The binder covers a stretch of loops and helices on a thioredoxin-like fold domain-containing protein from Elstera, where exposed leucines and aromatic rings lie among charged side chains.

Target sequence: MLTRRQFLPVAAASVTLPTLLGAQPAFAAVDPLLLAREGDRVLGKAEAPITIVEYASFTCPHCAHFANKVLPEVKKNWVETGKAKLVYRDFPLDRVAYEAAILARAVPGDRYFAFIDTLFAQQEKWATAKDTKAALSQLAKLAGLGASDIDAAFANKVVGDAILAQRLEAAEKLKVDSTPTLFINGKKADHGTYESFSKALSAA

The starting design is an 83-residue minibinder: MKRAFTIEFTVDGEKRKAYVELTQHNTLMIFVLKNGKIYAFFDAKKEDDETEEEVIEKVAKVIKEELEKKGYKVDMKVKVKRV

The binder's second, third and fourth strands and their connecting loops face two neighboring patches. One is a target helix bearing Leu164, Arg167 and Leu168. The other surrounds the target's Leu93, Asp94 and Arg95, with Thr59 and Thr179 on nearby loops.

All structures and binding outcomes here are computational estimates, and none has been measured. Each trial makes its swaps in the reference, the best binder so far, which at first is the starting design.

## Trial 1: Positions 21 and 24

With p.Glu21Gln and p.Gln24His, predicted binding is greatly reduced. On the binder's second strand, neutral Gln21 offers target Arg167 a hydrogen bond where glutamate made a salt bridge. In the following loop, His24 rests against target Ser178, giving up the glutamine's packing on Leu93 and its hydrogen bond to the Thr179 backbone. Binder residues 23 and 25 also lose hydrogen bonds, suggesting a loosened loop.

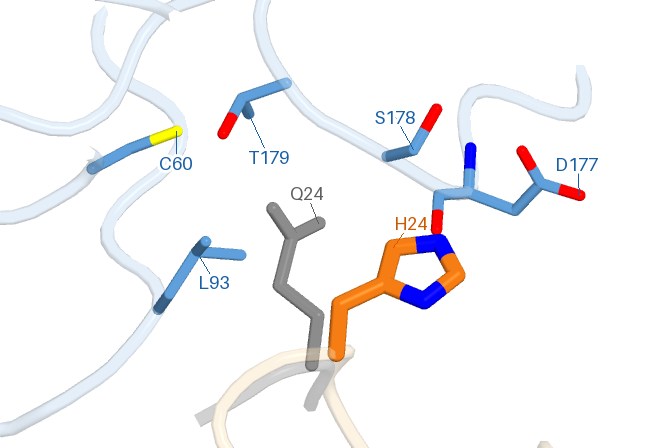
The p.Gln24His swap near target Leu93, Ser178 and Thr179, with the old side chain gray, the new one orange and target residues blue. Here and below, any dashes link polar atoms that lie close in one sampled model; a bond that most other predictions lack is treated as absent in the text.

## Trial 2: Positions 19 and 23

The pair p.Tyr19Asn and p.Thr23Tyr ranks far worse, and no reliable bound arrangement emerges. In the reference, binder Tyr19 lies against target Leu168, while Thr23 touches target Leu93 and hydrogen-bonds to its backbone. Asparagine may cover a leucine poorly, or tyrosine may crowd the loop.

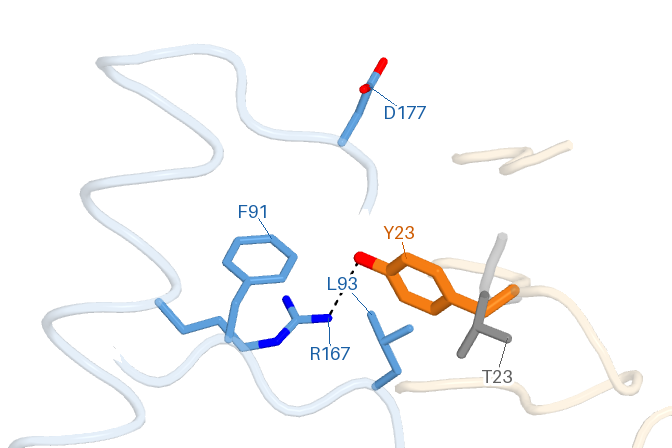
The p.Thr23Tyr swap beside target Phe91, Leu93, Arg167 and Asp177.

## Trial 3: Positions 31 and 41

Combining p.Phe31Trp with p.Phe41Leu gives a much poorer predicted binder. On the third strand, Trp31 keeps target Leu164 and Arg167 and also reaches Leu168. On the fourth, Leu41 retains its backbone hydrogen bond to target Arg95 and its contact with Tyr98 and Leu164, but no longer lies against Arg95. That lost cover may matter, as may tryptophan's bulk.

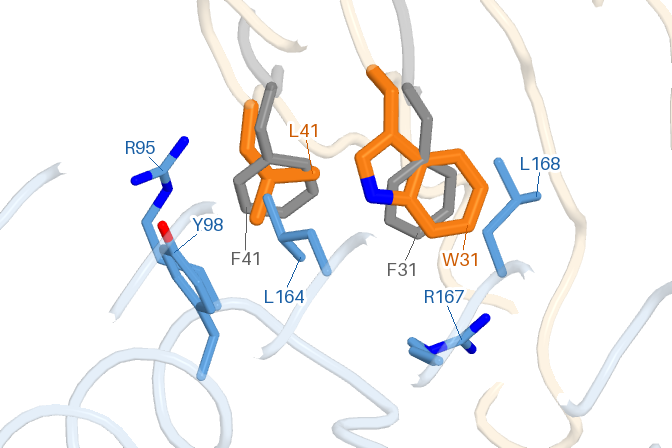
The p.Phe31Trp and p.Phe41Leu swaps among target Arg95, Tyr98, Leu164, Arg167 and Leu168.

## Trial 4: Positions 31 and 43

Together, p.Phe31Tyr and p.Asp43Glu are computed to be strongly unfavorable. Binder Tyr31 stays on target Leu164 but hydrogen-bonds to Arg167 instead of nestling against it. On the fourth strand, the longer Glu43 trades a salt bridge with target Arg95 for a hydrogen bond to its backbone. These modest changes do not readily explain so large a drop.

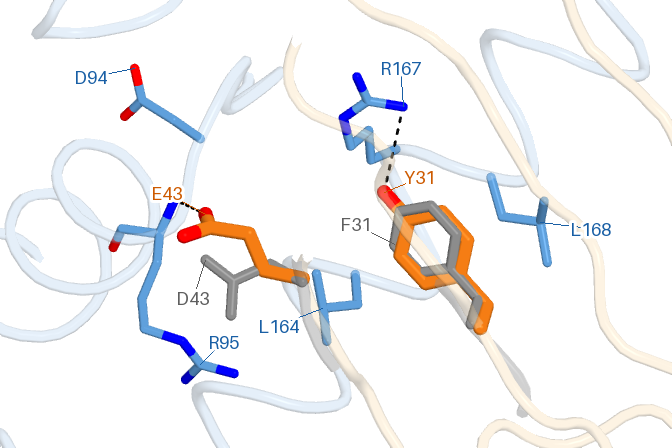
The p.Phe31Tyr and p.Asp43Glu swaps with target Arg95, Leu164 and Arg167.

## Trial 5: Positions 25 and 27

The swaps p.His25Leu and p.Thr27Ile come out ahead in the prediction, and both enter the reference. Loop residue Leu25 keeps contact with target Thr59 and Leu93, dropping histidine's contact with Cys60 and its hydrogen bond to Asp94. On the third strand, Ile27 touches target Asp94 as threonine did. Nonpolar cover may suit this patch, though neither swap can claim the gain alone. Meanwhile, binder Asp43 exchanges its salt bridge with target Arg95 for a hydrogen bond to that residue's backbone.

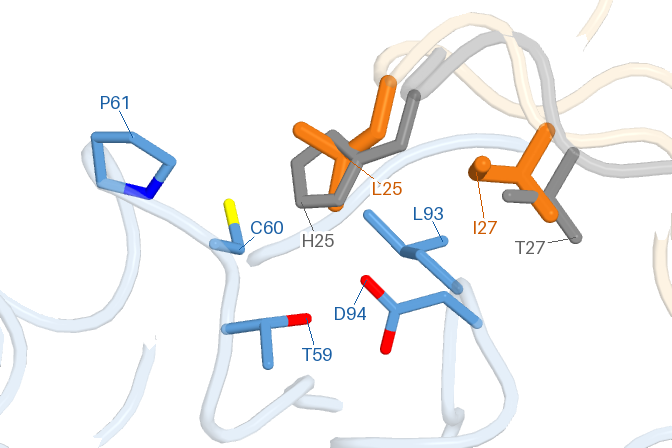
The p.His25Leu and p.Thr27Ile swaps near target Thr59, Cys60, Leu93 and Asp94.

## Trial 6: Positions 21 and 39

After p.Glu21His and p.Tyr39Asp, predicted binding is essentially unchanged, so the reference stays. Binder His21 replaces the salt bridge to target Arg167 with a hydrogen bond, touches Phe91 and Asp177, and bonds to the Asp177 backbone. These additions may offset the lost charge pairing. Binder Tyr39 only grazed target Lys157, and aspartate finds no lasting partner.

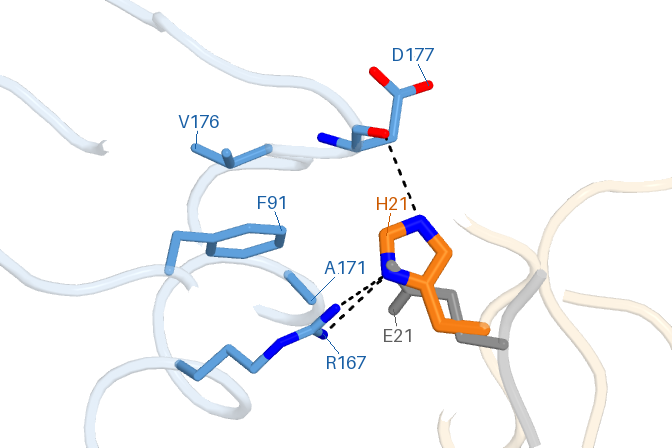
The p.Glu21His swap among target Phe91, Arg167 and Asp177.

## Trial 7: Positions 25 and 27

A design carrying p.Leu25Gln and p.Ile27Pro falls far behind in the prediction. Binder Gln25 hydrogen-bonds to target Thr59 and Asp94 and to the backbone at Thr59 and Cys60, while Pro27 still touches Asp94. The new bonds may not repay the cost of stripping water from polar groups. Proline also lacks a backbone NH and could disturb the strand.

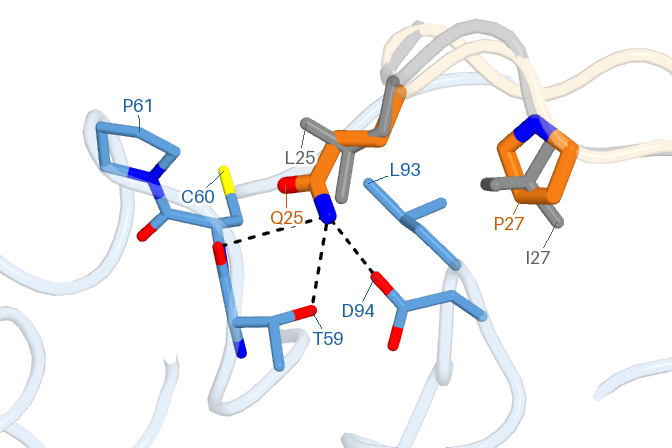
The p.Leu25Gln and p.Ile27Pro swaps beside target Thr59, Cys60, Leu93 and Asp94.

## Trial 8: Positions 24 and 31

Pairing p.Gln24His with p.Phe31His ranks worse. This time binder His24 preserves the glutamine's contacts with target Leu93, Ser178 and the Thr179 backbone. Binder His31 touches target Leu164 and Leu168, as Phe31 does in the current reference, but loses Arg167. A polar ring may suit those leucines less well, although the histidine at 24 could also contribute.

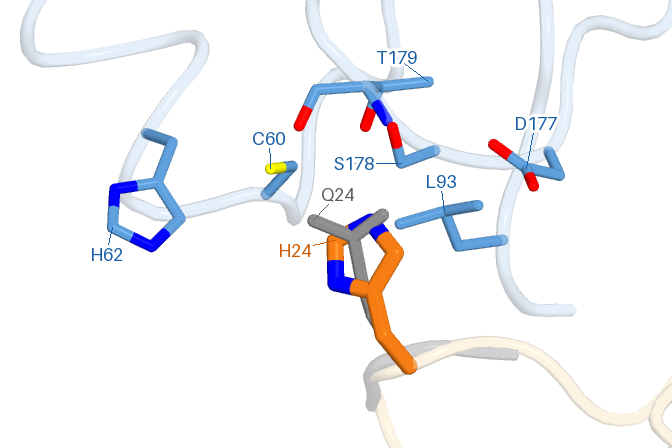
The p.Gln24His swap with target Leu93, Ser178 and Thr179.

## Trial 9: Positions 24 and 41

Predicted binding is sharply reduced by p.Gln24Met with p.Phe41Arg. Binder Met24 spreads across target His62, Leu93, Ser178 and Thr179, but lacks the amide that bonded to the Thr179 backbone. Binder Arg41 keeps target Tyr98 and Leu164 while losing both its packing and its backbone hydrogen bond with Arg95. Repulsion between the arginines is a plausible contributor.

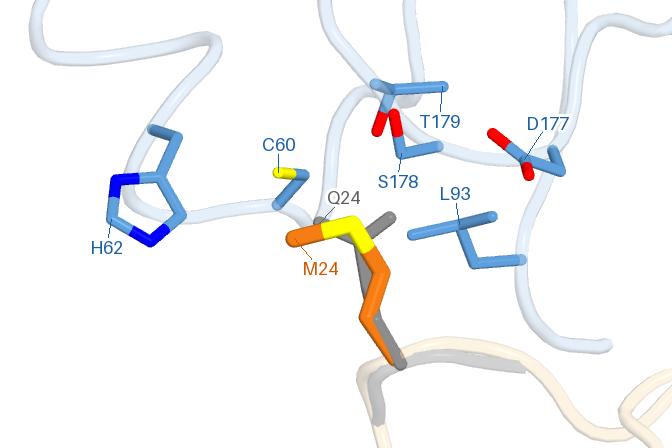
The p.Gln24Met swap near target His62, Leu93, Ser178 and Thr179.

## Trial 10: Positions 19 and 31

Introducing p.Tyr19Arg and p.Phe31Ile yields a better predicted binder, which becomes the reference. Binder Arg19 still lies on target Leu168 and adds a salt bridge to Glu172, a natural fit for a long chain with a charged tip.

Binder Ile31 has no stable contact, and Ile30 now covers target Leu164 and Leu168. Likewise, binder Asn26 and Leu28 take over from Ile27 and Met29 around target Leu93 and Asp94. The third strand appears to have slipped by one residue, so the gain could reflect this rearrangement, the salt bridge or both.

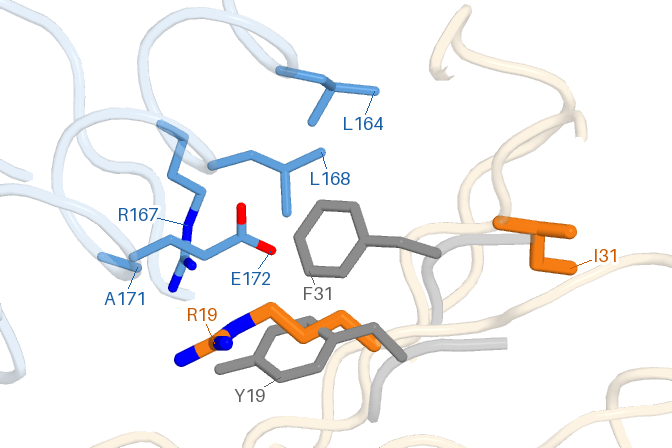
The p.Tyr19Arg and p.Phe31Ile swaps along target Leu164, Arg167, Leu168 and Glu172.

## Trial 11: Positions 19 and 43

The combination of p.Arg19Leu and p.Asp43Pro is computed to be highly unfavorable, leaving the binder's placement uncertain. Leucine cannot form the salt bridge to target Glu172. Proline removes the aspartate that met target Arg95 and may distort the binder's fourth strand.

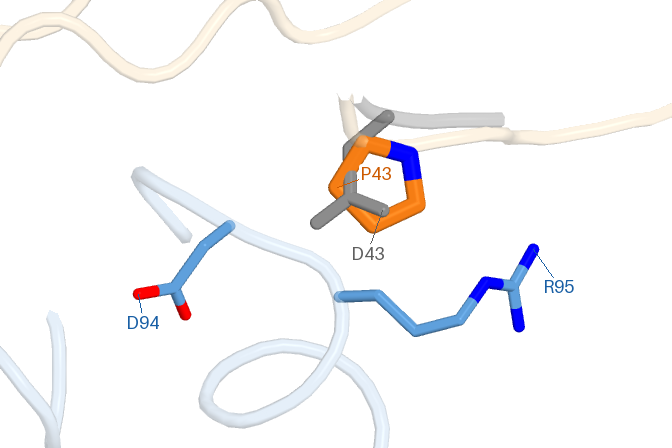
The p.Asp43Pro swap beside target Asp94 and Arg95, with the variant laid onto the earlier design's pose.

## Trial 12: Positions 26 and 42

With p.Asn26Glu and p.Phe42Lys, the design ranks far worse and has no trustworthy modelled position. Binder Asn26 sat against target Asp94, and Phe42 brushed Arg95. Each swap could put like charges together, and losing the phenylalanine might also unsettle the binder's fold.

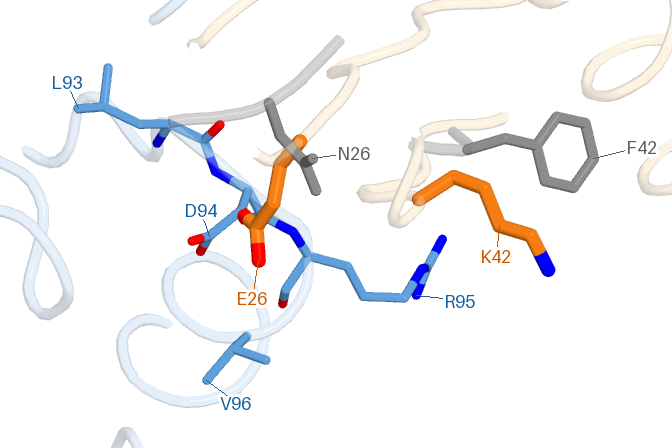
The p.Asn26Glu and p.Phe42Lys swaps near target Asp94 and Arg95, superimposed on the earlier design's pose.

## Trial 13: Positions 3 and 21

The swaps p.Arg3Leu and p.Glu21Asp come out far behind in the prediction. Binder Arg3, in an early loop, only skimmed target Asp177, and leucine makes no consistent contact. Binder Asp21 keeps the salt bridge to target Arg167, but the whole binder shifts: Arg19 loses target Glu172, and Gln24 leaves Leu93 and Ser178. The shorter acid may pull the binder out of place.

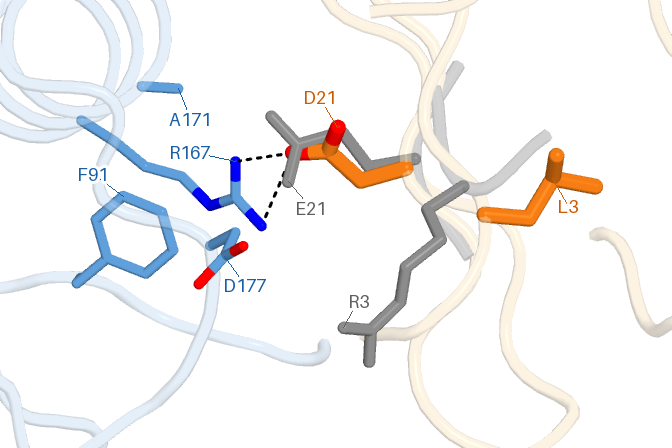
The p.Arg3Leu and p.Glu21Asp swaps with target Phe91, Arg167 and Asp177.

## Trial 14: Positions 38 and 43

Making p.Ile38Leu alongside p.Asp43Leu greatly reduces predicted binding, with no dependable model of the complex. The binder's Ile38, in a loop, rested on target Asp161 and Leu164, where leucine's different branching might fit less well. Leu43 has no side-chain oxygen to hydrogen-bond with the backbone of target Arg95.

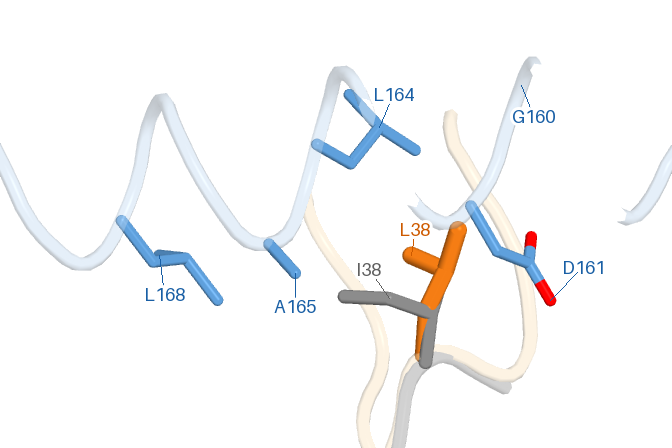
The p.Ile38Leu swap near target Asp161 and Leu164, overlaid on the earlier design's pose.

## Trial 15: Positions 28 and 41

The pair p.Leu28Val and p.Phe41Gln ranks about level with the reference and is not kept. Binder Val28 leaves target Leu93 and Asp94, while Ile27 and Met29 return there, as though the strand has slipped back. Binder Gln41 preserves phenylalanine's contacts with target Arg95, Tyr98 and Leu164 and adds a hydrogen bond to Arg95. Unlike leucine and arginine at this position, it stays packed against Arg95, which may be why it is tolerated.

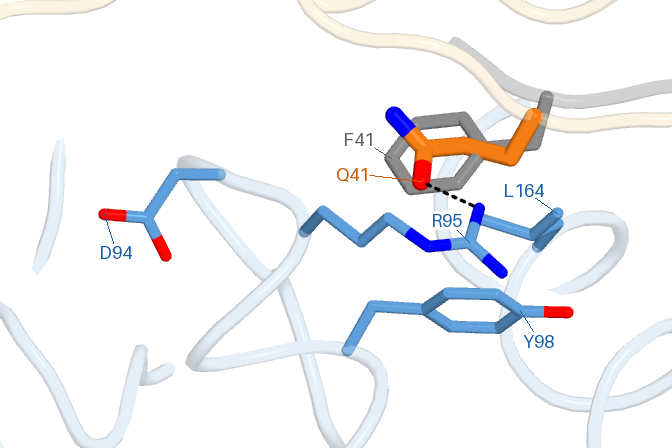
The p.Phe41Gln swap among target Arg95, Tyr98 and Leu164.

## What the predictions favor

The best design comes from trial 10 and carries p.Tyr19Arg, p.His25Leu, p.Thr27Ile and p.Phe31Ile. It ranks far better than the start, with a confidently predicted interface.

Final sequence: MKRAFTIEFTVDGEKRKARVELTQLNILMIIVLKNGKIYAFFDAKKEDDETEEEVIEKVAKVIKEELEKKGYKVDMKVKVKRV

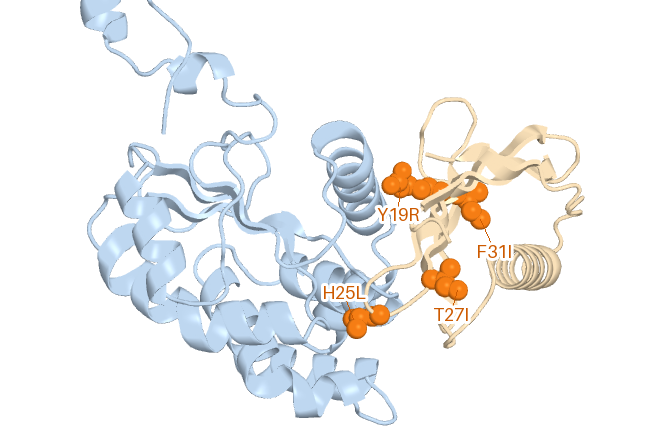
The final complex, with the target pale blue, the binder pale orange and side chains that differ from the start as orange spheres.

Because swaps came in pairs, each preference is an inference. Along the target helix, the predictions favor arginine at binder position 19, spanning Leu168 and Glu172, and glutamate at 21 facing Arg167, with histidine a possible alternative. Target Leu164 and Leu168 take nonpolar cover, which binder Ile30 and Ile38 help supply. At binder position 31, isoleucine accompanies a gain, whereas tryptophan, tyrosine and histidine accompany losses.

Around target Leu93 and Asp94, the favored binder has Thr23 and Gln24 hydrogen-bonding to the target backbone, neutral Asn26, and hydrophobic residues at 25, 27 and 28. Target Arg95 is best met by phenylalanine or glutamine at binder position 41 and aspartate at 43.

The predictions argue against prolines in these strands, like charges beside target Asp94 or Arg95, and changing the length of the binder's acids at 21 and 43. Extra hydrogen bonds alone do not ensure a better predicted binder.